# Residue replacements in a minibinder against a bacterial HxlR-type protein

The starting design was a 66-residue, three-helix minibinder that lay with its first two helices against a bacterial HTH hxlR-type domain-containing protein.

Target sequence: MTRGDLLDPACPTRRLLDRIGTKWVSMIVKLLAESAGELRFAELRRAARGISQKMLAQTLHGLERDGLVARRVEPSVPPAVHYSLTELGRSLVAPLNVVREWAEANMAAIDSARTHYDQR

Starting design: MTLKERAKDYFDEVMALLIAAALEGRKPDLKYFYAARRMLEREIEASEGEDRAGLREIYEMFKAAL

The two are predicted to dock like this:
């Protein structure tokens, strides 16, 4: 981190982690990384089952604003809105995969711990 | 893919543009919304039965969005 202390409440990295630390960001980045090119908004919504139209649009807007995703509007009737990973966005794939893999490997232990806690 | 599913995709696409404009504090450009709605109206007129009923459901979503 080139600016500030992560433990400092004003650190810009804290705000970035809040923006990218959602399950929706992880799912969207994974979907875009696995595609051969671009995906349409509707394709992303269908693939990310359970996401609302508003949540998907908000997430993609934030990723676009952070330079992680590119948006292209095909000016057809009806229009198609296409998304792809930028070079910077693609660099986020590996870190997110590491977190996801850790979660998948440890979910049984976490579930067990939660069950024990809730039986207190 | 059914006609209803395709029409819903078009609704999602145009709403994505409107939501992005709102998040950026810009006035939305409604030309895509109205173009998609006009296309749906034509598809309804050319359809029958379950296809027509399905397309009308999506049309109600367009009516409610504004």
């Amino acid at each position: 981190m080139t600016r500030g202390d992560l433990l400092d409440p004003a650190c810009p990295t804290r705000r970035l982690l809040d923006r990218i630390g959602t399950k929706w960001v992880s799912m969207i980045v994974k979907l875009l990384a696995e595609s051969a090119g671009e995906l349409r908004f509707a394709e992303l919504r269908r693939a990310a089952r359970g996401i609302s139209q508003k949540m998907l649009a908000q997430t993609l807007h934030g990723l676009e604003r952070d330079g992680l995703v590119a948006r292209r509007v095909e000016p057809s009737v009806p229009p198609a809105v296409h998304y792809s990973l930028t070079e910077l966005g693609r660099s986020l794939v590996a870190p997110l995969n590491v977190v996801r893999e850790w979660a998948e490997a440890n979910m049984a232990a976490i579930d067990s711990a939660r069950t024990h806690y809730d039986q207190r | 893919m059914t006609l209803k599913e395709r029409a819903k995709d078009y609704f999602d696409e145009v709403m994505a543009l409107l939501i992005a404009a709102a998040l950026e504090g810009r006035k939305p450009d409604l030309k895509y919304f109205y173009a998609a709605r006009r296309m749906l109206e034509r598809e309804i007129e050319a359809s029958e039965g379950e296809d027509r009923a399905g397309l009308r459901e999506i049309y109600e979503m367009f009516k409610a969005a504004l």

All structures were computed, and every binding effect is a prediction drawn from them, not a measurement.

Along binder helix 1, D9, D12 and E13 formed salt bridges with target R46, R45 and R40, respectively. Farther along, binder M15, I19 and L23 met the target's helical stretch from Q53 to H61. Binder Y10, V14 and L17, together with helix 2, lay against the target's proline-rich loop, P75 to P79.

## Step 1: E13P and F62L

With E13P and F62L, predicted binding weakened greatly relative to the starting design, and no reliable pose emerged. Binder E13 had paired with target R40 and hydrogen-bonded to the backbone of target F41, A42 and V81. Proline cannot make those bonds and tends to disrupt helices, a plausible cause of the loss. Binder F62 in helix 3 had no lasting target contact, but its replacement may also have contributed.

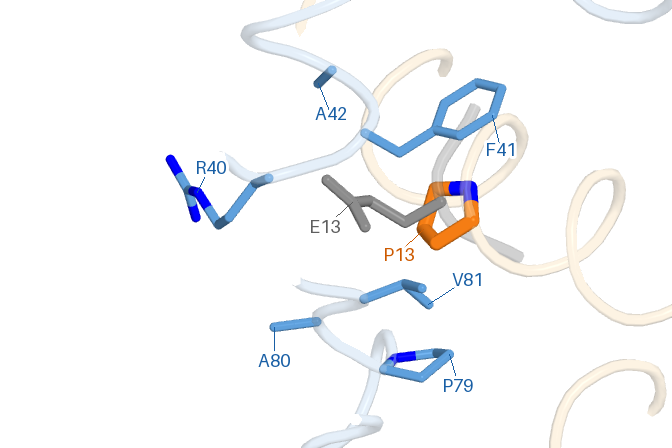
E13P beside target R40, F41, A42 and V81, with the old side chain gray, the new one orange and target residues blue. In every panel, a dashed line is a polar contact in that particular model; the text counts only contacts that most of the models share.

## Step 2: M15E

After M15E, the binder was predicted to hold the target more loosely than the running best did. Methionine had rested against target Q53, which glutamate scarcely reached. Binder I19 also lost contact with Q53, and binder D12 now bonded to it through its backbone instead. A charged, shorter side chain probably served this packing site less well.

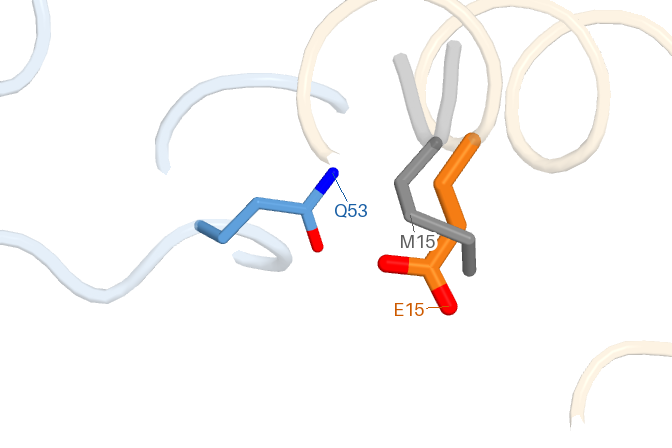
M15E beside target Q53.

## Step 3: D9E

The computed effect of D9E on binding was negative. Glutamate kept both the contact with target A42 and the salt bridge to target R46, but binder E13 lost its hydrogen bond to the backbone of target V81. The extra methylene may have shifted helix 1 enough to disturb its neighbor one turn away.

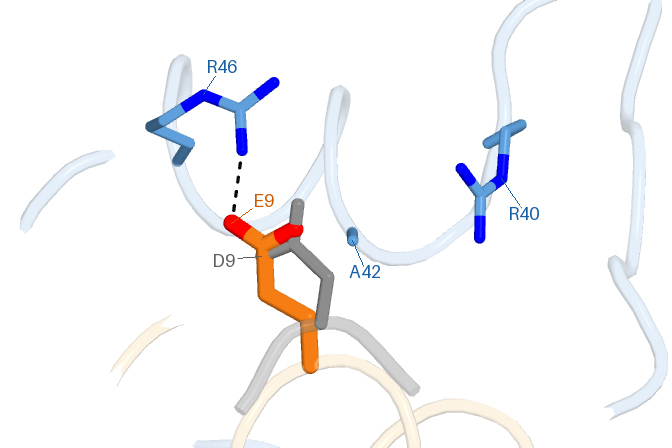
D9E beside target R40, A42 and R46.

## Step 4: E13D

E13D improved predicted affinity and became the running best. Aspartate kept the salt bridge to target R40 and the bonds to the backbone of target A42 and V81, while leaving target F41 and meeting A80. Binder Y32 and A35 lost contacts with the target loop, so the gain did not appear to come from broader packing. The shorter acid may have fitted this polar site with less strain.

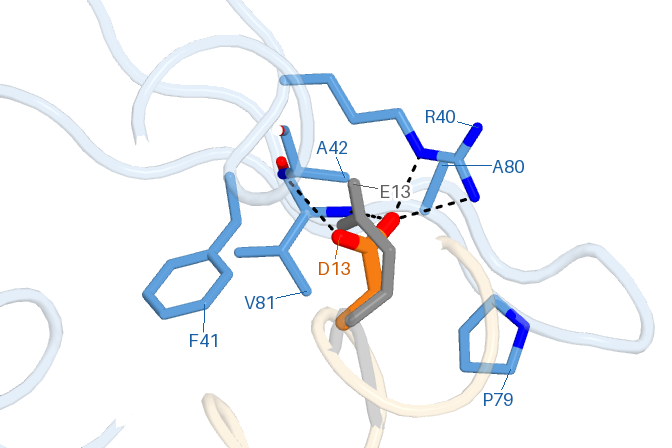
E13D beside target R40, F41, A42, A80 and V81.

## Step 5: M1Q and M15L

The variant carrying M1Q and M15L was predicted to bind far less tightly than the running best and could not be placed with confidence. Binder M1 had only grazed target R46, whereas binder M15 had lain against target Q53. Branched leucine may have fitted there less easily than flexible methionine, although the replacements were not tested separately.

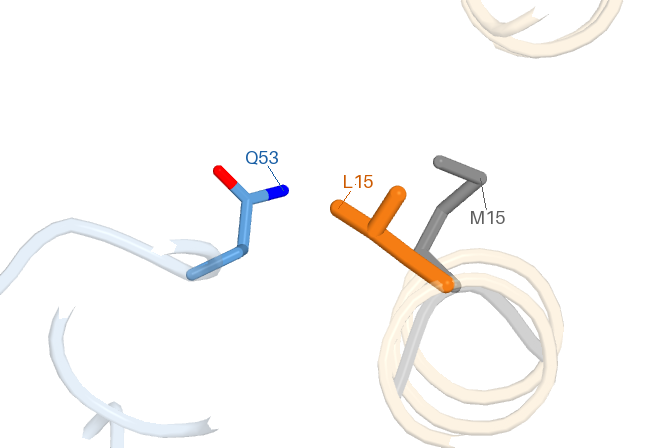
M15L beside target Q53.

## Step 6: L23Y

With L23Y, modelled binding weakened relative to the running best. Tyrosine, near the end of helix 1, preserved leucine's contacts with target Q58 and H61 and added a hydrogen bond to Q58. These contacts did not explain the decline, though a new hydrogen bond need not repay the cost of removing polar groups from water.

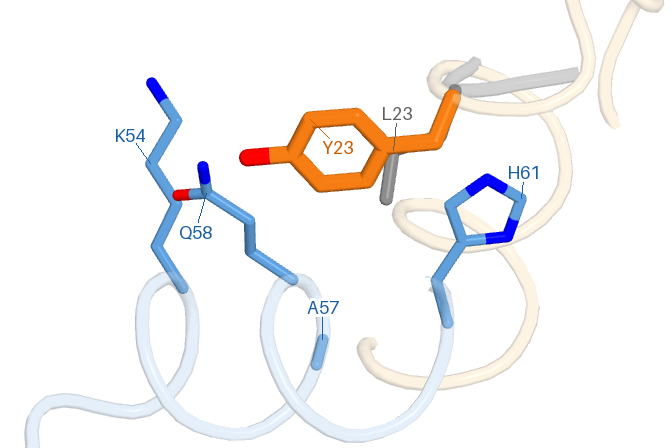
L23Y beside target K54, A57, Q58 and H61.

## Step 7: D13L and L17F

After D13L and L17F, the binder was expected to hold on much more loosely than the running best, with no dependable pose. Leucine removed the carboxylate that had engaged target R40 and the nearby backbone. Phenylalanine enlarged a side chain nestled among target V73, P79 and V81. Lost polar bonding, crowding or both could have been responsible.

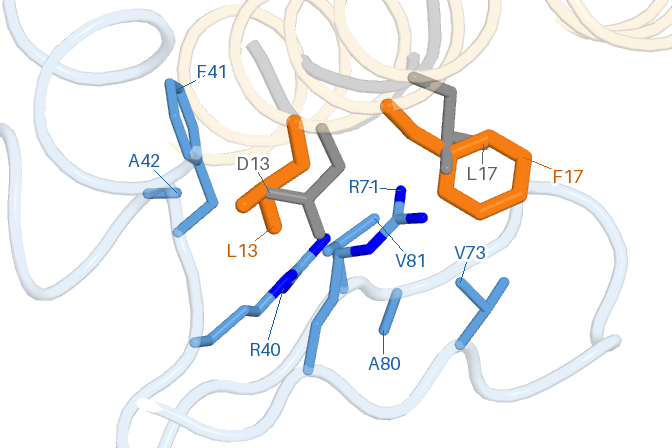
D13L and L17F, laid onto the earlier design's pose, beside target R40, A42, V73 and V81.

## Step 8: I19L and S47A

The joint effect of I19L and S47A on predicted binding was positive, and both were carried forward. Binder L19 touched target Q53 and A57, as isoleucine had, while binder loop position 47 made no stable target contact in either form. Binder L23 gained contact with target A57, and binder D13 stopped packing against target R40. Leucine suits helices better than isoleucine and may have seated helix 1 more comfortably, but neither replacement could be credited alone.

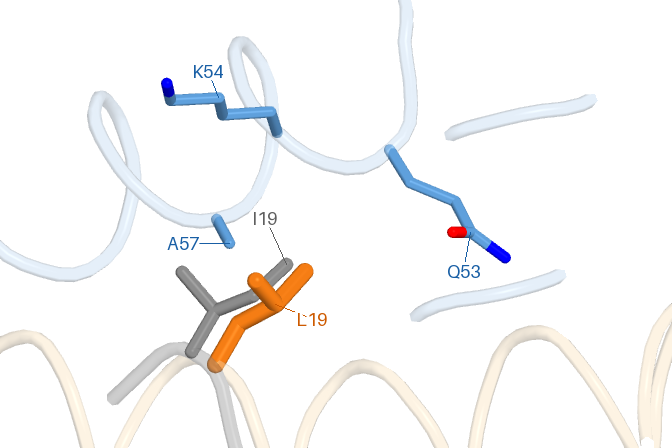
I19L beside target Q53, K54 and A57.

## Step 9: F11S

The F11S variant was predicted to bind far less tightly than the running best and yielded no trustworthy pose. Binder F11 had only brushed target Q53, so direct contacts did not account for the loss. The aromatic ring may instead have supported the binder's own core, a role that small, polar serine would fill poorly.

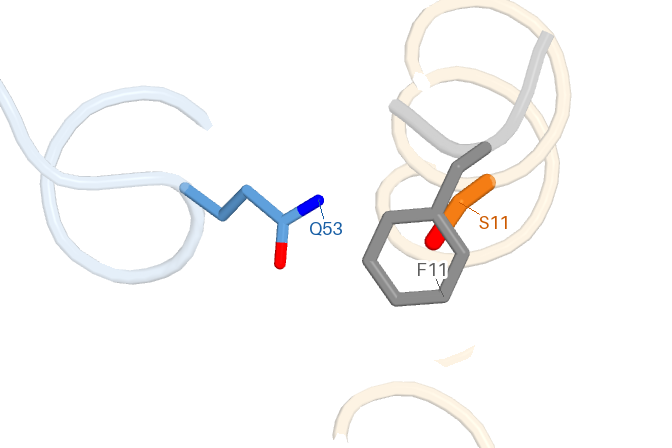
F11S beside target Q53.

## Step 10: M15F

With M15F, computed binding weakened sharply relative to the running best. Phenylalanine still lay against target Q53, but binder L23 lost contact with target A57. The rigid ring may have propped the two helices apart, suggesting that shape mattered here as well as hydrophobicity.

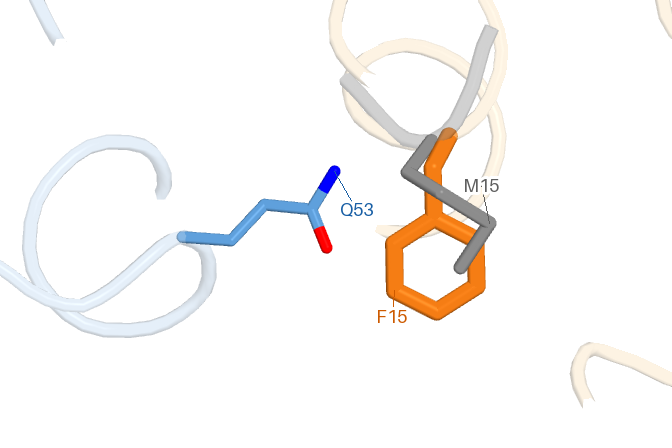
M15F beside target Q53.

## Step 11: D9L and M15N

After D9L and M15N, the binder's predicted hold was far looser than that of the running best, and its placement was uncertain. Leucine could not reproduce the salt bridge from binder D9 to target R46. Asparagine offered a short polar group where methionine had met target Q53. Either change could have been costly.

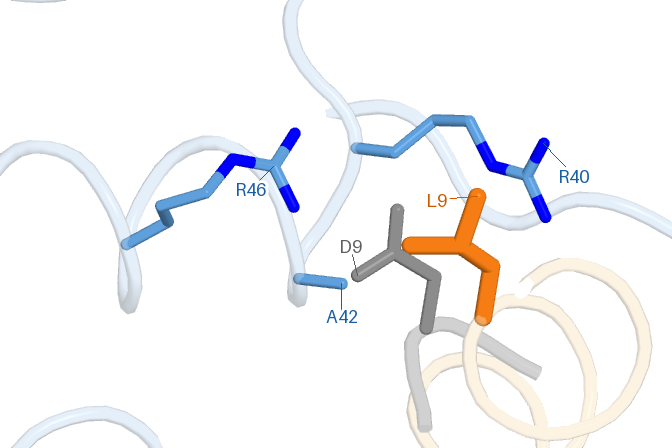
D9L beside target R40, A42 and R46.

## Step 12: A36T

The modelled effect of A36T on binding was positive, and the variant became the running best. In helix 2, alanine had hardly reached target P78, whereas threonine settled against it. Binder A16, Y32 and A35 also gained contacts with target V81, S76 and V77, respectively. The modest added bulk probably filled a gap and improved the fit around the target loop.

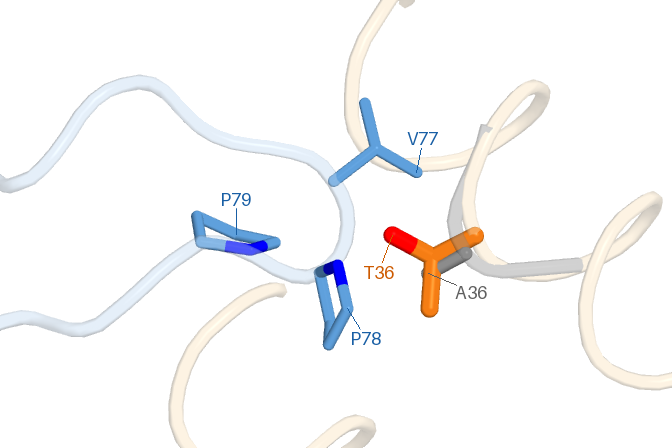
A36T beside target V77, P78 and P79.

## Step 13: L23K and M39L

L23K and M39L together diminished predicted affinity versus the running best. Lysine kept the contacts with target Q58 and H61 but lost the one with A57, while binder L39 met target P78 as methionine had. Reduced nonpolar packing at binder position 23 was a possible cause, although M39L could not be excluded.

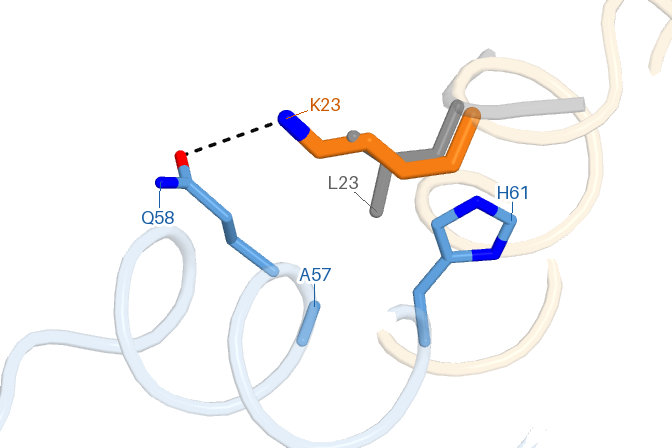
L23K beside target A57, Q58 and H61.

## Step 14: A64K

The A64K variant was predicted to bind about as tightly as the running best and was not kept. Neither alanine nor lysine at this helix 3 position contacted the target consistently, which probably explains why the added charge mattered little.

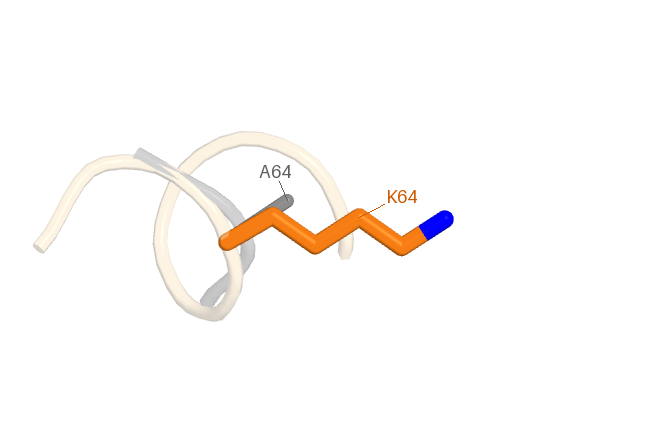
A64K, with no target residue near enough to be drawn.

## Step 15: L17W

With L17W, predicted binding weakened greatly relative to the running best. Leucine had touched target V73, P79 and V81, but tryptophan met only V73 and P79, and binder A16 also parted from V81. The indole was probably too large for this hydrophobic patch.

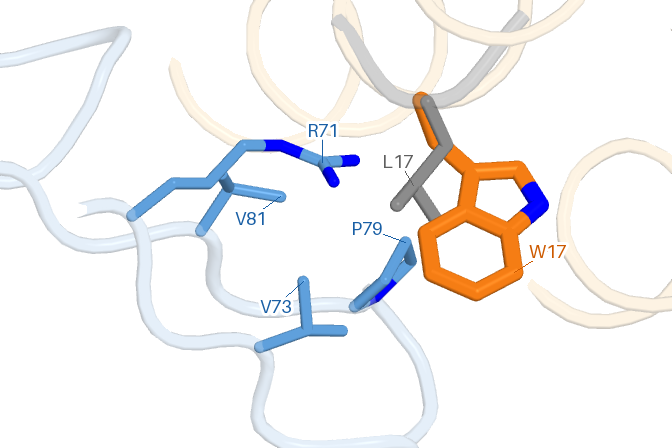
L17W beside target R71, V73, P79 and V81.

## Step 16: D13T and Y32R

After D13T and Y32R, the binder was expected to hold the target far more loosely than the running best did. Threonine touched target P79 and V81 but lacked aspartate's salt bridge to target R40 and its bond to the A42 backbone. Arginine kept tyrosine's contact with target P79, lost the packing against P75 and S76, and bonded to the backbone of target E74 instead of P75. Both the missing acid and the reduced loop coverage may have contributed.

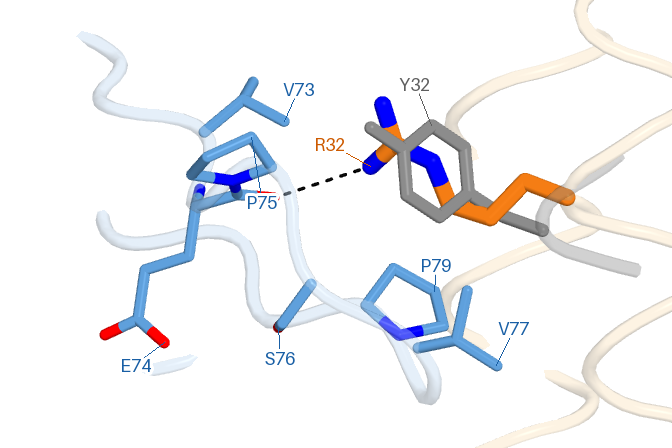
Y32R beside target E74, P75, S76 and P79.

## Step 17: M61K and A64K

The computed effect of M61K and A64K on binding was roughly neutral, and the running best remained in place. Both helix 3 positions lacked persistent target contacts before and after, consistent with their lying outside the interface.

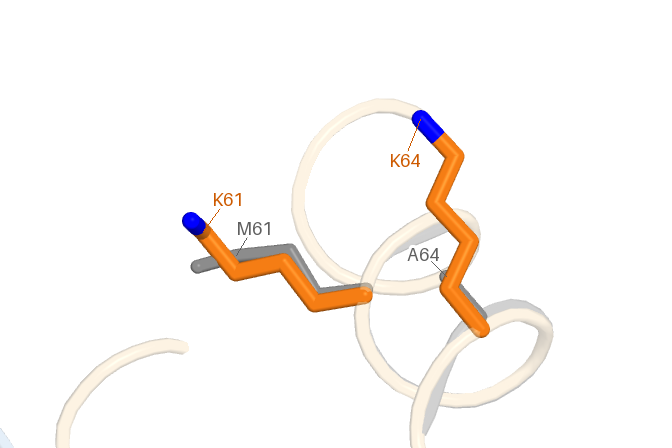
M61K and A64K, with no target residue near enough to be drawn.

## Step 18: D12I and E24I

D12I and E24I greatly diminished predicted affinity versus the running best. Binder I12 still touched target F41 and A42, but aspartate's salt bridge to target R45 and hydrogen bond to Q53 were gone. Binder M15 and A16 also lost contact with target Q53 and V81, respectively. E24I removed a like charge near target E64 and left a glancing contact with H61. Any relief of repulsion was apparently outweighed by the losses.

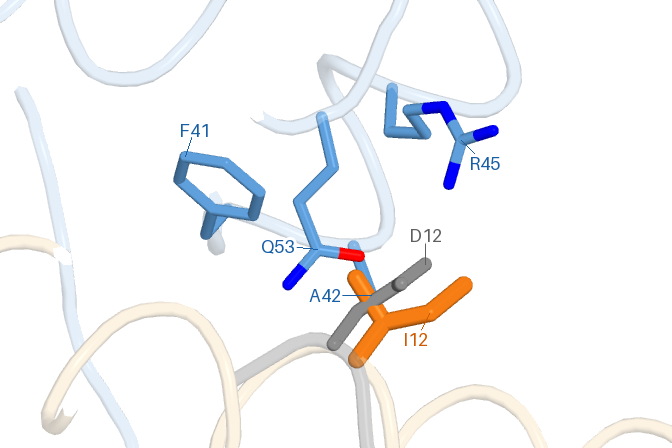
D12I beside target F41, A42, R45 and Q53.

## Step 19: D9P and A16L

The variant with D9P and A16L was predicted to bind much less tightly than the running best, and no convincing pose was found. Proline removed the acid facing target R46 and may have distorted helix 1. Binder A16 had fitted against target F41 and V81, where leucine may have lacked room. The two effects could not be separated.

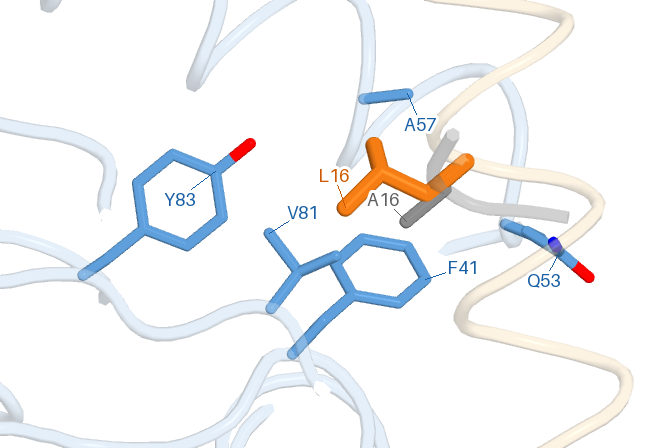
A16L beside target F41, Q53, A57, V81 and Y83.

## The final design

The best design overall came from step 12 and carried E13D, I19L, A36T and S47A. It was predicted to bind far better than the start, with a confidently modelled interface.

Final sequence: MTLKERAKDYFDDVMALLLAAALEGRKPDLKYFYATRRMLEREIEAAEGEDRAGLREIYEMFKAAL

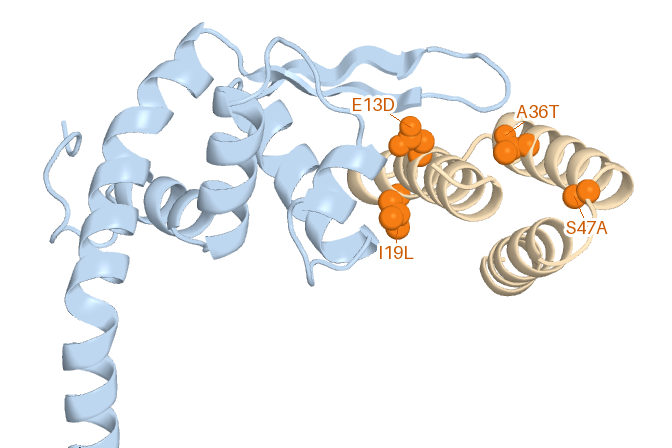
The final complex, with the target pale blue, the binder pale orange and side chains that differ from the start as orange spheres.

## What the predictions favored

The predictions favored short acids along binder helix 1, with D9, D12 and D13 facing target R46, R45 and R40. Aspartate outperformed glutamate at positions 9 and 13. Every variant that removed one of these acids fared far worse, although each also carried a second replacement.

Beside the acids, the preference was for closely fitting nonpolar side chains: binder M15 against target Q53, small A16 against target F41 and V81, L17 in the patch formed by target V73, P79 and V81, and binder L19 and L23 along the target helix. The target's proline-rich loop was covered by binder Y10, V14, Y32, A35, T36 and M39, with threonine preferred to alanine at position 36.

The predictions argued against aromatic bulk at binder positions 15, 17 and 23, an acid at 15, serine in place of F11 and, less directly, proline in helix 1. Lysines at binder positions 61 and 64, away from the target, were tolerated but brought no predicted gain.